# Mutating a minibinder against a Mesorhizobium head-tail adaptor protein

The site on this Mesorhizobium head-tail adaptor protein asks a binder to satisfy exposed backbone, hydrophobic side chains and charges of both signs at once. All structures and binding effects described here come from computation, and none has been measured.

Target sequence: MIAAGRMDRRINIQRVTESRDPTYGAVTETWSDWKTGVHAGLTQSTGREYLNTDQPVSERRKVFLVRYIDGLRVRDRIVFDSASYDIRDIREIGRRRFQEVHCEATT

Starting binder, 76 residues: EIILILDGMYHRIFVDENNNFLIDGERFKFESFEDFARQIREYAKSMASKKVIDEAIEEIREDYEAGEYEGYFPDQ

Modelled complex:
Amino acid sequence: MIAAGRMDRRINIQRVTESRDPTYGAVTETWSDWKTGVHAGLTQSTGREYLNTDQPVSERRKVFLVRYIDGLRVRDRIVFDSASYDIRDIREIGRRRFQEVHCEATT
Amino acid sequence: EIILILDGMYHRIFVDENNNFLIDGERFKFESFEDFARQIREYAKSMASKKVIDEAIEEIREDYEAGEYEGYFPDQ
């Protein structure tokens, strides 16, 4: 359990726009940067459910601690160290002070 | 949970159902928010300047006064 650490990581947050082919119904997703250079601490979740026996600690799952970002959505995704991560959950800490961003590598 | 930021270091402070505070692996009890503030200043004095510590505590105080930490301190 990482209870202390440095706020020394940089992440980008991307947001998706979807369009649908009016003829064939195919969905096209376009991702673009929403916020860049966001300061984060790489940490681990507190709580037994995140250390469940079915989900070992791995490079695929990461938890970022960030200052509160108004408008952050679970549909957004994280880019860190040239890899994309889907956001699974956002947990607020304090009164709009911090957020835990729980994410998993897309590949 | 309370997060204390000192010069780019985060410290996660956890509180259990019996009002035990876990800070950097050690357990603490505080009689009031002011007791918490006093002891945190002493605990953190080797980690950051007085100004940084005071500012961090004032952010936590704002949340405390807004009711965020209801039940954390026995004098509430």

The binder's second strand pairs with the backbone of target A3 and G5, its first strand covers target L65, I93 and F98, and its second helix faces target R67, R95 and R97. Each round mutates the working design, meaning the best so far. Residues belong to the binder unless marked as the target's.

## Round 1: R12D

R12, on the second strand, pairs with target A3, hydrogen-bonds to the backbone of target Q44 and forms a salt bridge with target E100. With aspartate here, the design is predicted to bind worse. No reliable complex emerges, perhaps because a short acid replaces the charge partner of target E100.

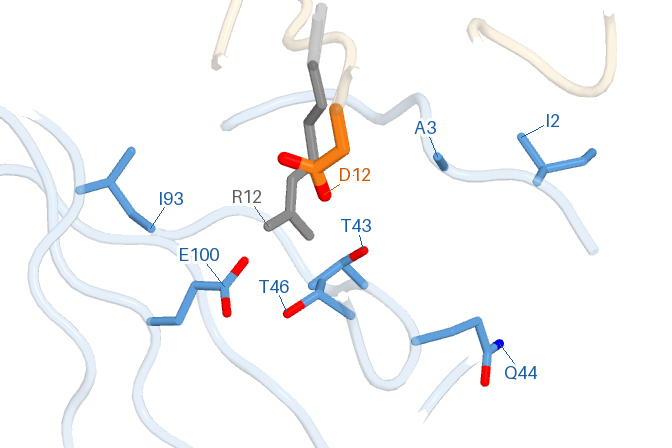
R12D near target A3, Q44 and E100, with the old side chain gray, the new one orange and target residues blue. The close-ups each come from a single predicted structure, whose polar contacts are dashed; the description keeps to bonds found in a majority of the models.

## Round 2: I5A and Y69E

First-strand I5 rests on target F98, while loop residue Y69 grazes target G94. The double mutant is predicted to bind worse, and its placement is uncertain. Neither mutation can be singled out as the cause.

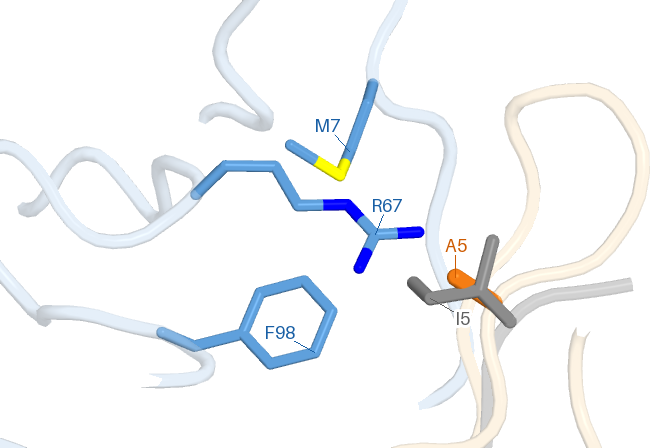
I5A beside target M7, R67 and F98.

## Round 3: R12W

Tryptophan replaces the arginine that reaches target A3, Q44 and E100. Predicted binding worsens, with no dependable pose. The bulky ring cannot form the salt bridge and may fit poorly.

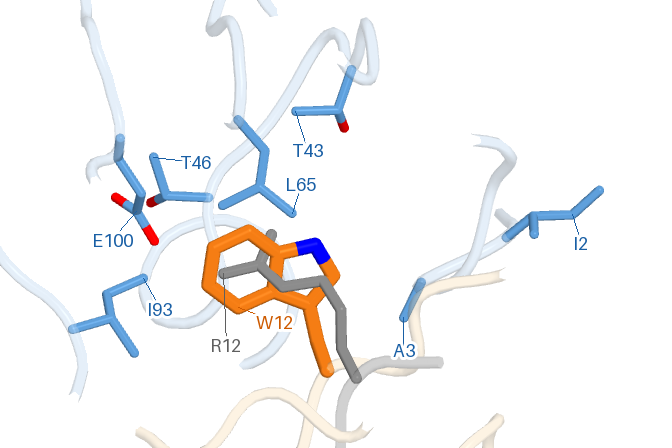
R12W with target A3, T43 and E100.

## Round 4: R12E

The same arginine, partner of target E100, becomes glutamate. This variant is also predicted to bind worse and cannot be placed reliably. Glutamate reaches farther than aspartate, but it probably still sets one acid against another.

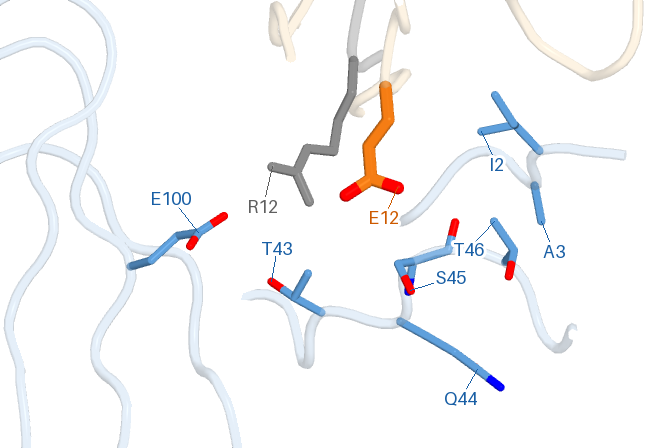
R12E among target A3, Q44 and E100.

## Round 5: A66G

A66, in the second helix, lies against target R95. With glycine, the design is predicted to bind about as well, and the starting sequence remains the working design. G66 makes a backbone hydrogen bond to target R95 while E68 loses its packing there, changes that may offset each other.

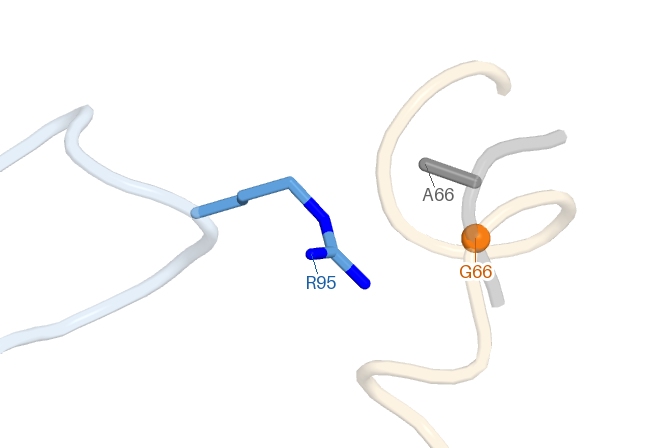
A66G next to target R95.

## Round 6: M9Q and D24Q

Second-strand M9 lies across target G5 and R6, and loop residue D24 only brushes target A4. Together the mutations are predicted to worsen binding, leaving no well-defined complex. Polar glutamine may pack less well than methionine, although D24Q could also contribute.

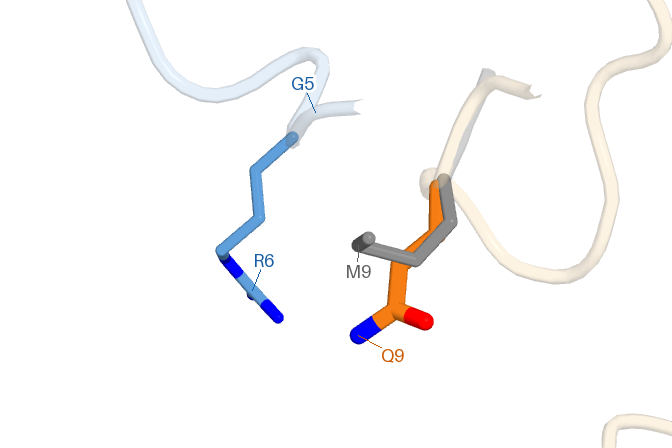
M9Q overlaid on the working design's pose, with target G5 and R6.

## Round 7: E1Q

At the binder's N-terminus, E1 touches target I93 and sits close to the like charge of target E100. The glutamine variant is predicted to bind far better and becomes the working design.

Q1 keeps the contact with target I93, so the likely benefit is that a neutral amide of similar size removes the repulsion. The gain comes even though Y10 loses hydrogen bonds to target L42 and T43, and F14 leaves target T46.

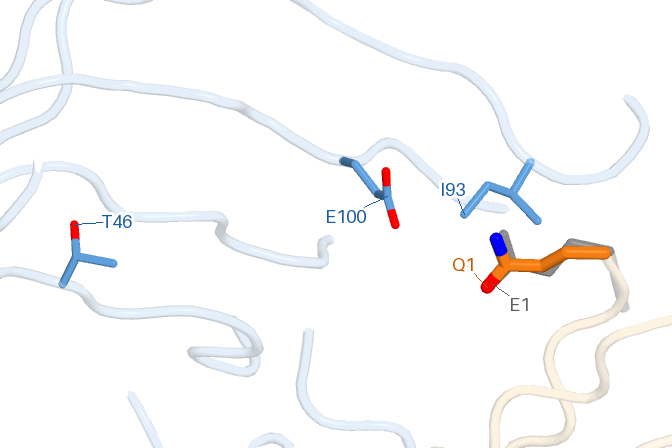
E1Q with target T46, I93 and E100.

## Round 8: E59R

E59, in the second helix, forms a salt bridge with target R67 and meets target R97 through packing and a backbone hydrogen bond. Reversing its charge is predicted to make binding worse. R59 keeps the backbone bond, and Y10 regains its bond to target T43. However, the salt bridge is gone and a positive charge now lies near target R97, which probably explains the decline.

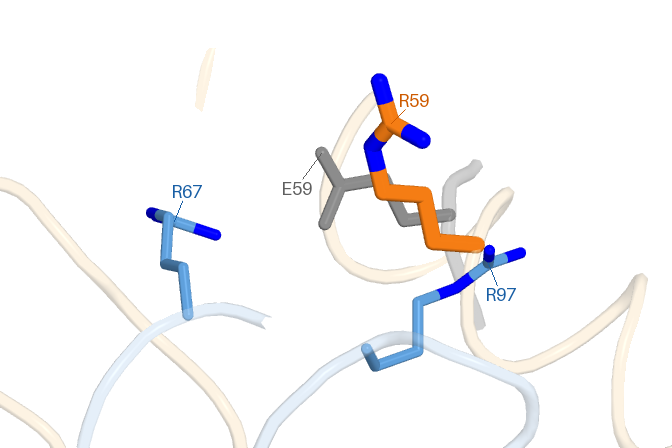
E59R facing target R67 and R97.

## Round 9: E68D

E68, in the loop after the second helix, leans on target G94. The design with the shorter acid is predicted to bind worse. D68 gains packing and a salt bridge with target R95, but D63 loses its hold on that residue and I3 loses contact with target L65. The new ion pair seems to cost more than it supplies.

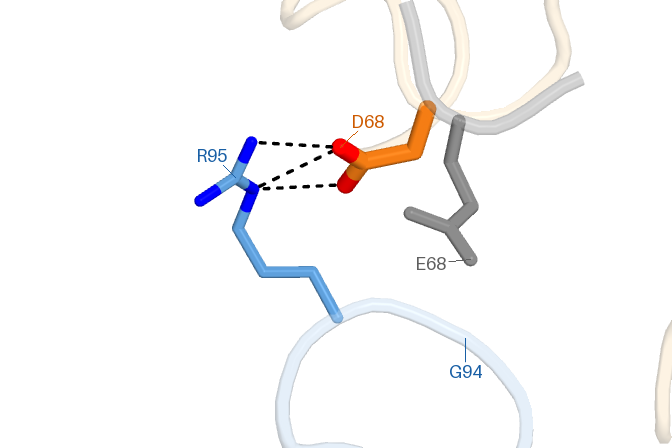
E68D beside target G94 and R95.

## Round 10: G8A and E59D

Loop residue G8 shares a backbone hydrogen bond with target M7, and E59 engages target R67 and R97. Binding is predicted to be far worse, and no trustworthy pose results. Alanine may strain the turn, or aspartate may fall short of target R67, but the pair does not separate these possibilities.

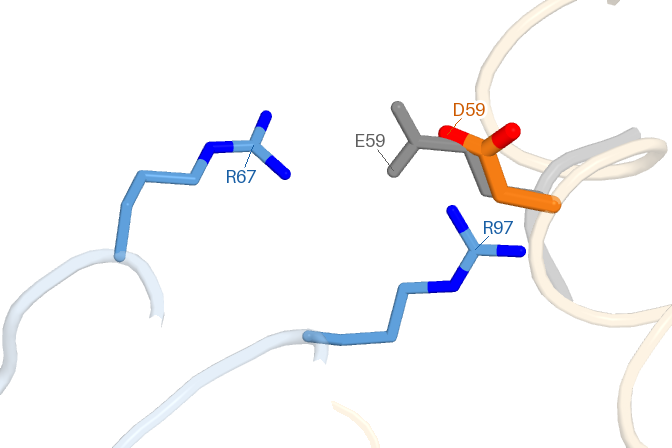
E59D overlaid on the working design's pose, with target R67 and R97.

## Round 11: I3M and R12L

First-strand I3 nestles against target L65, I93 and F98. In the working design, R12 contacts target M1, I2, A3, T43 and E100. The double mutant is predicted to bind far worse, with its position unresolved. Leucine lacks arginine's charge and side-chain hydrogen bonds, and flexible methionine may fit the hydrophobic patch less snugly.

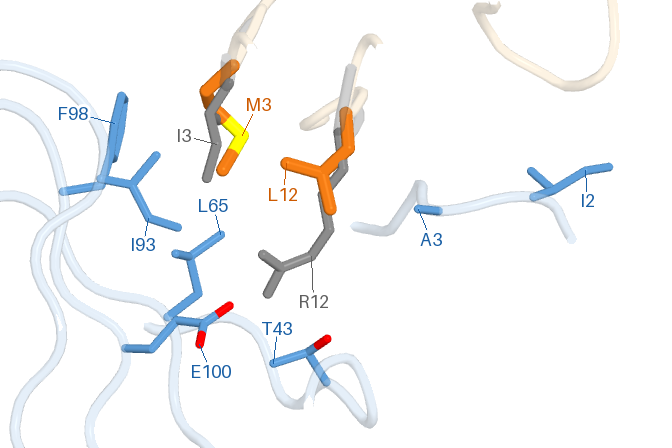
R12L and I3M with target A3, L65, I93, F98 and E100.

## Round 12: I3V and R12H

Valine shortens I3 on the hydrophobic patch, and histidine replaces the arginine bridging to target E100. Again the prediction is far worse binding, without a credible complex. Both side chains may be too short for their former partners, and histidine is usually uncharged.

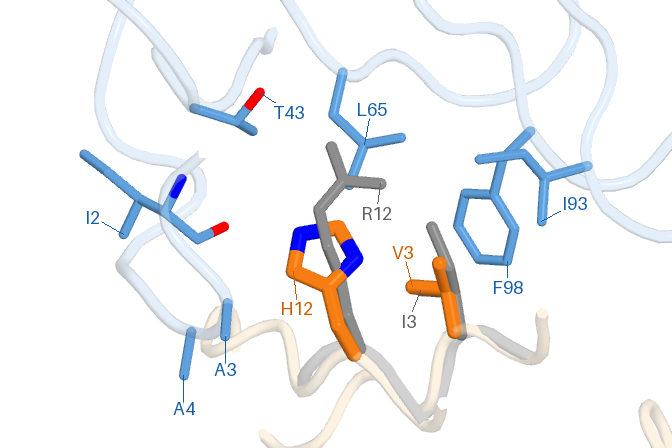
R12H and I3V overlaid on the working design's pose, with target A3, T43, L65, I93 and F98.

## Round 13: Y10S

Y10, on the second strand, pairs with the backbone of target G5 and touches target A3 through M7, T43 and L65. Serine alone is enough to make predicted binding far worse. The binder has no settled pose, probably because so small a side chain cannot replace the ring's broad packing.

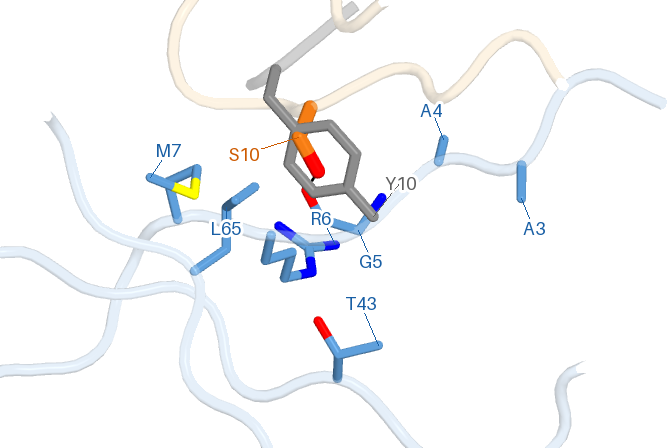
Y10S amid target A3 through M7, T43 and L65.

## Round 14: E68Y

Tyrosine replaces the loop glutamate that rests on target G94. This variant is predicted to bind better, so the working design now carries E1Q and E68Y. Y68 hydrogen-bonds to the backbone of target G94 and lies against target G94 and R95, while Y10 recovers its bond to target T43. Fuller coverage of this target loop plausibly accounts for the gain.

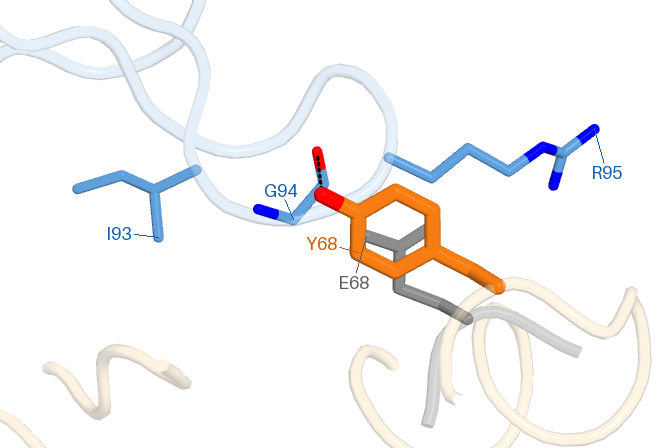
E68Y alongside target I93, G94 and R95.

## Round 15: F14L and E59R

Second-strand F14 touches target T46 in the working design, and E59 holds target R67 and R97. The combination is predicted to bind far worse and yields no reliable arrangement. E59R was already unfavorable alone, and losing the aromatic ring may add to the damage, though the background differs from round 8.

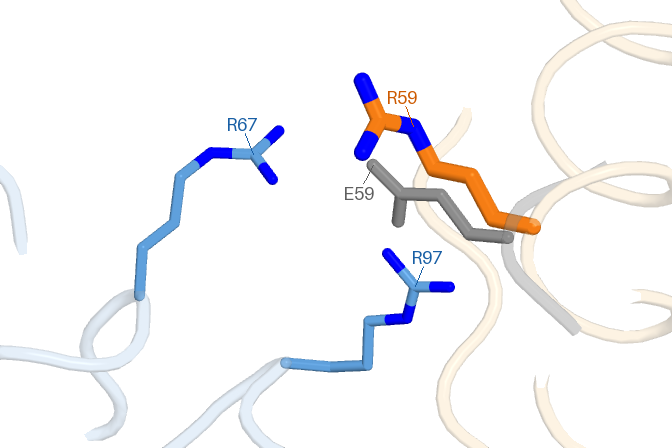
E59R near target R67 and R97.

## Round 16: I5G and Y68E

I5 contacts target M7 and F98, and Y68 covers target G94 and R95. With glycine at position 5 and glutamate restored at 68, the design is predicted to bind better. Both mutations pass into the working design.

G5 has only glancing contact with target R67 and F98, and E68 keeps the loop packing without tyrosine's hydrogen bond. The sequence differs from the round 7 design only by I5G, which points to glycine as helpful in that background. The contacts do not explain why.

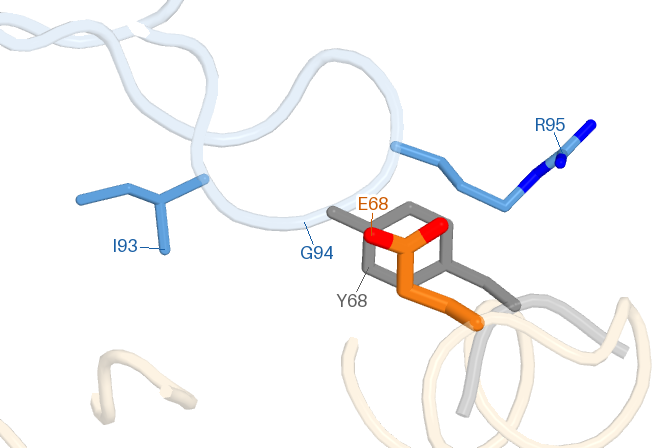
Y68E with target I93, G94 and R95.

## Round 17: I3Y and F14L

I3 sits on target L65, I93 and F98, while F14 now touches target M1. Far worse binding is predicted for the pair, and the complex is poorly defined. Tyrosine may crowd the patch, or leucine may give up useful packing.

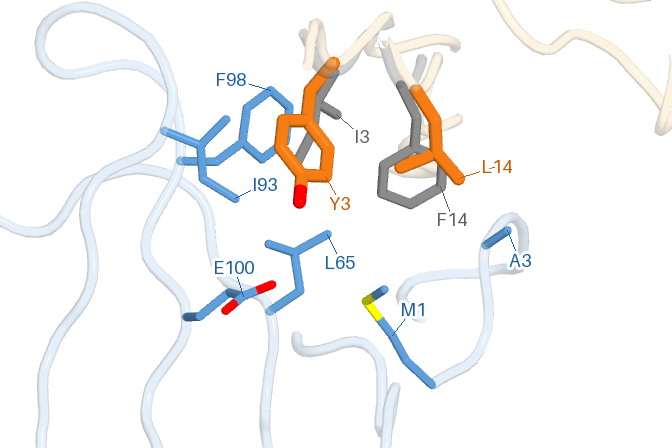
I3Y and F14L overlaid on the working design's pose, with target M1, L65, I93 and F98.

## Round 18: M9I and E68D

M9 covers target G5 and R6, and E68 lies along target G94 and R95. The variant is predicted to bind far worse. I9 merely skims target A4 and G5, while D68 again forms a salt bridge with target R95. D24 and D63 gain contacts, but Y10 parts from target A4, and R12 from target M1 and I2. Looser packing along the strand may compound the penalty seen with E68D alone.

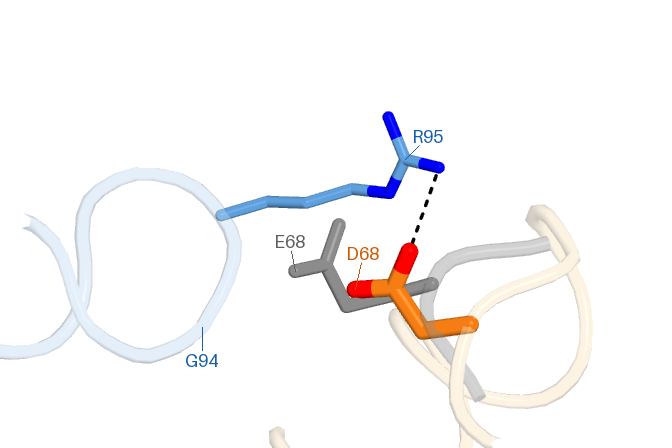
E68D near target G94 and R95.

## The design with E1Q and I5G

The best design overall comes from round 16. It differs from the start only by E1Q and I5G, is predicted to bind far better, and has a confidently modelled interface.

Final sequence: QIILGLDGMYHRIFVDENNNFLIDGERFKFESFEDFARQIREYAKSMASKKVIDEAIEEIREDYEAGEYEGYFPDQ

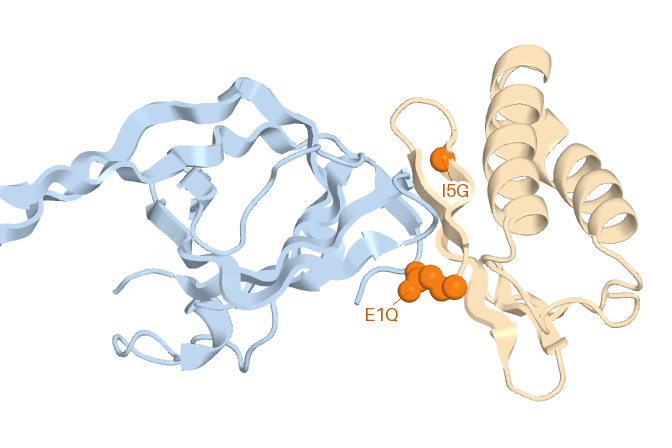
The final complex, with the target pale blue, the binder pale orange and the changes E1Q and I5G marked by orange spheres.

## What this target wants from a binder

The predictions favor a binder that pairs with the target's N-terminal backbone through G8, Y10 and R12. Position 10 appears to need a large side chain such as tyrosine. Position 12 favors arginine, which combines reach, hydrogen bonding and a charge opposite to target E100. Acids and tryptophan fare worse there, as do the double mutants with leucine or histidine.

I3 on target L65, I93 and F98 is worth keeping, as are M9 and F14, although the evidence for these and for G8 comes only from paired mutations. More hydrophobic contact is not always favored, since glycine serves well at position 5.

Charge should match its immediate surroundings. The predictions favor neutral glutamine over glutamate at position 1, near target E100, and glutamate over arginine at 59, near target R67 and R97. E62 and D63 also pair with target R97, but remain untested. Position 68 accepts glutamate or tyrosine, while aspartate is best avoided, because its added salt bridge comes with lost contacts elsewhere and worse predicted binding.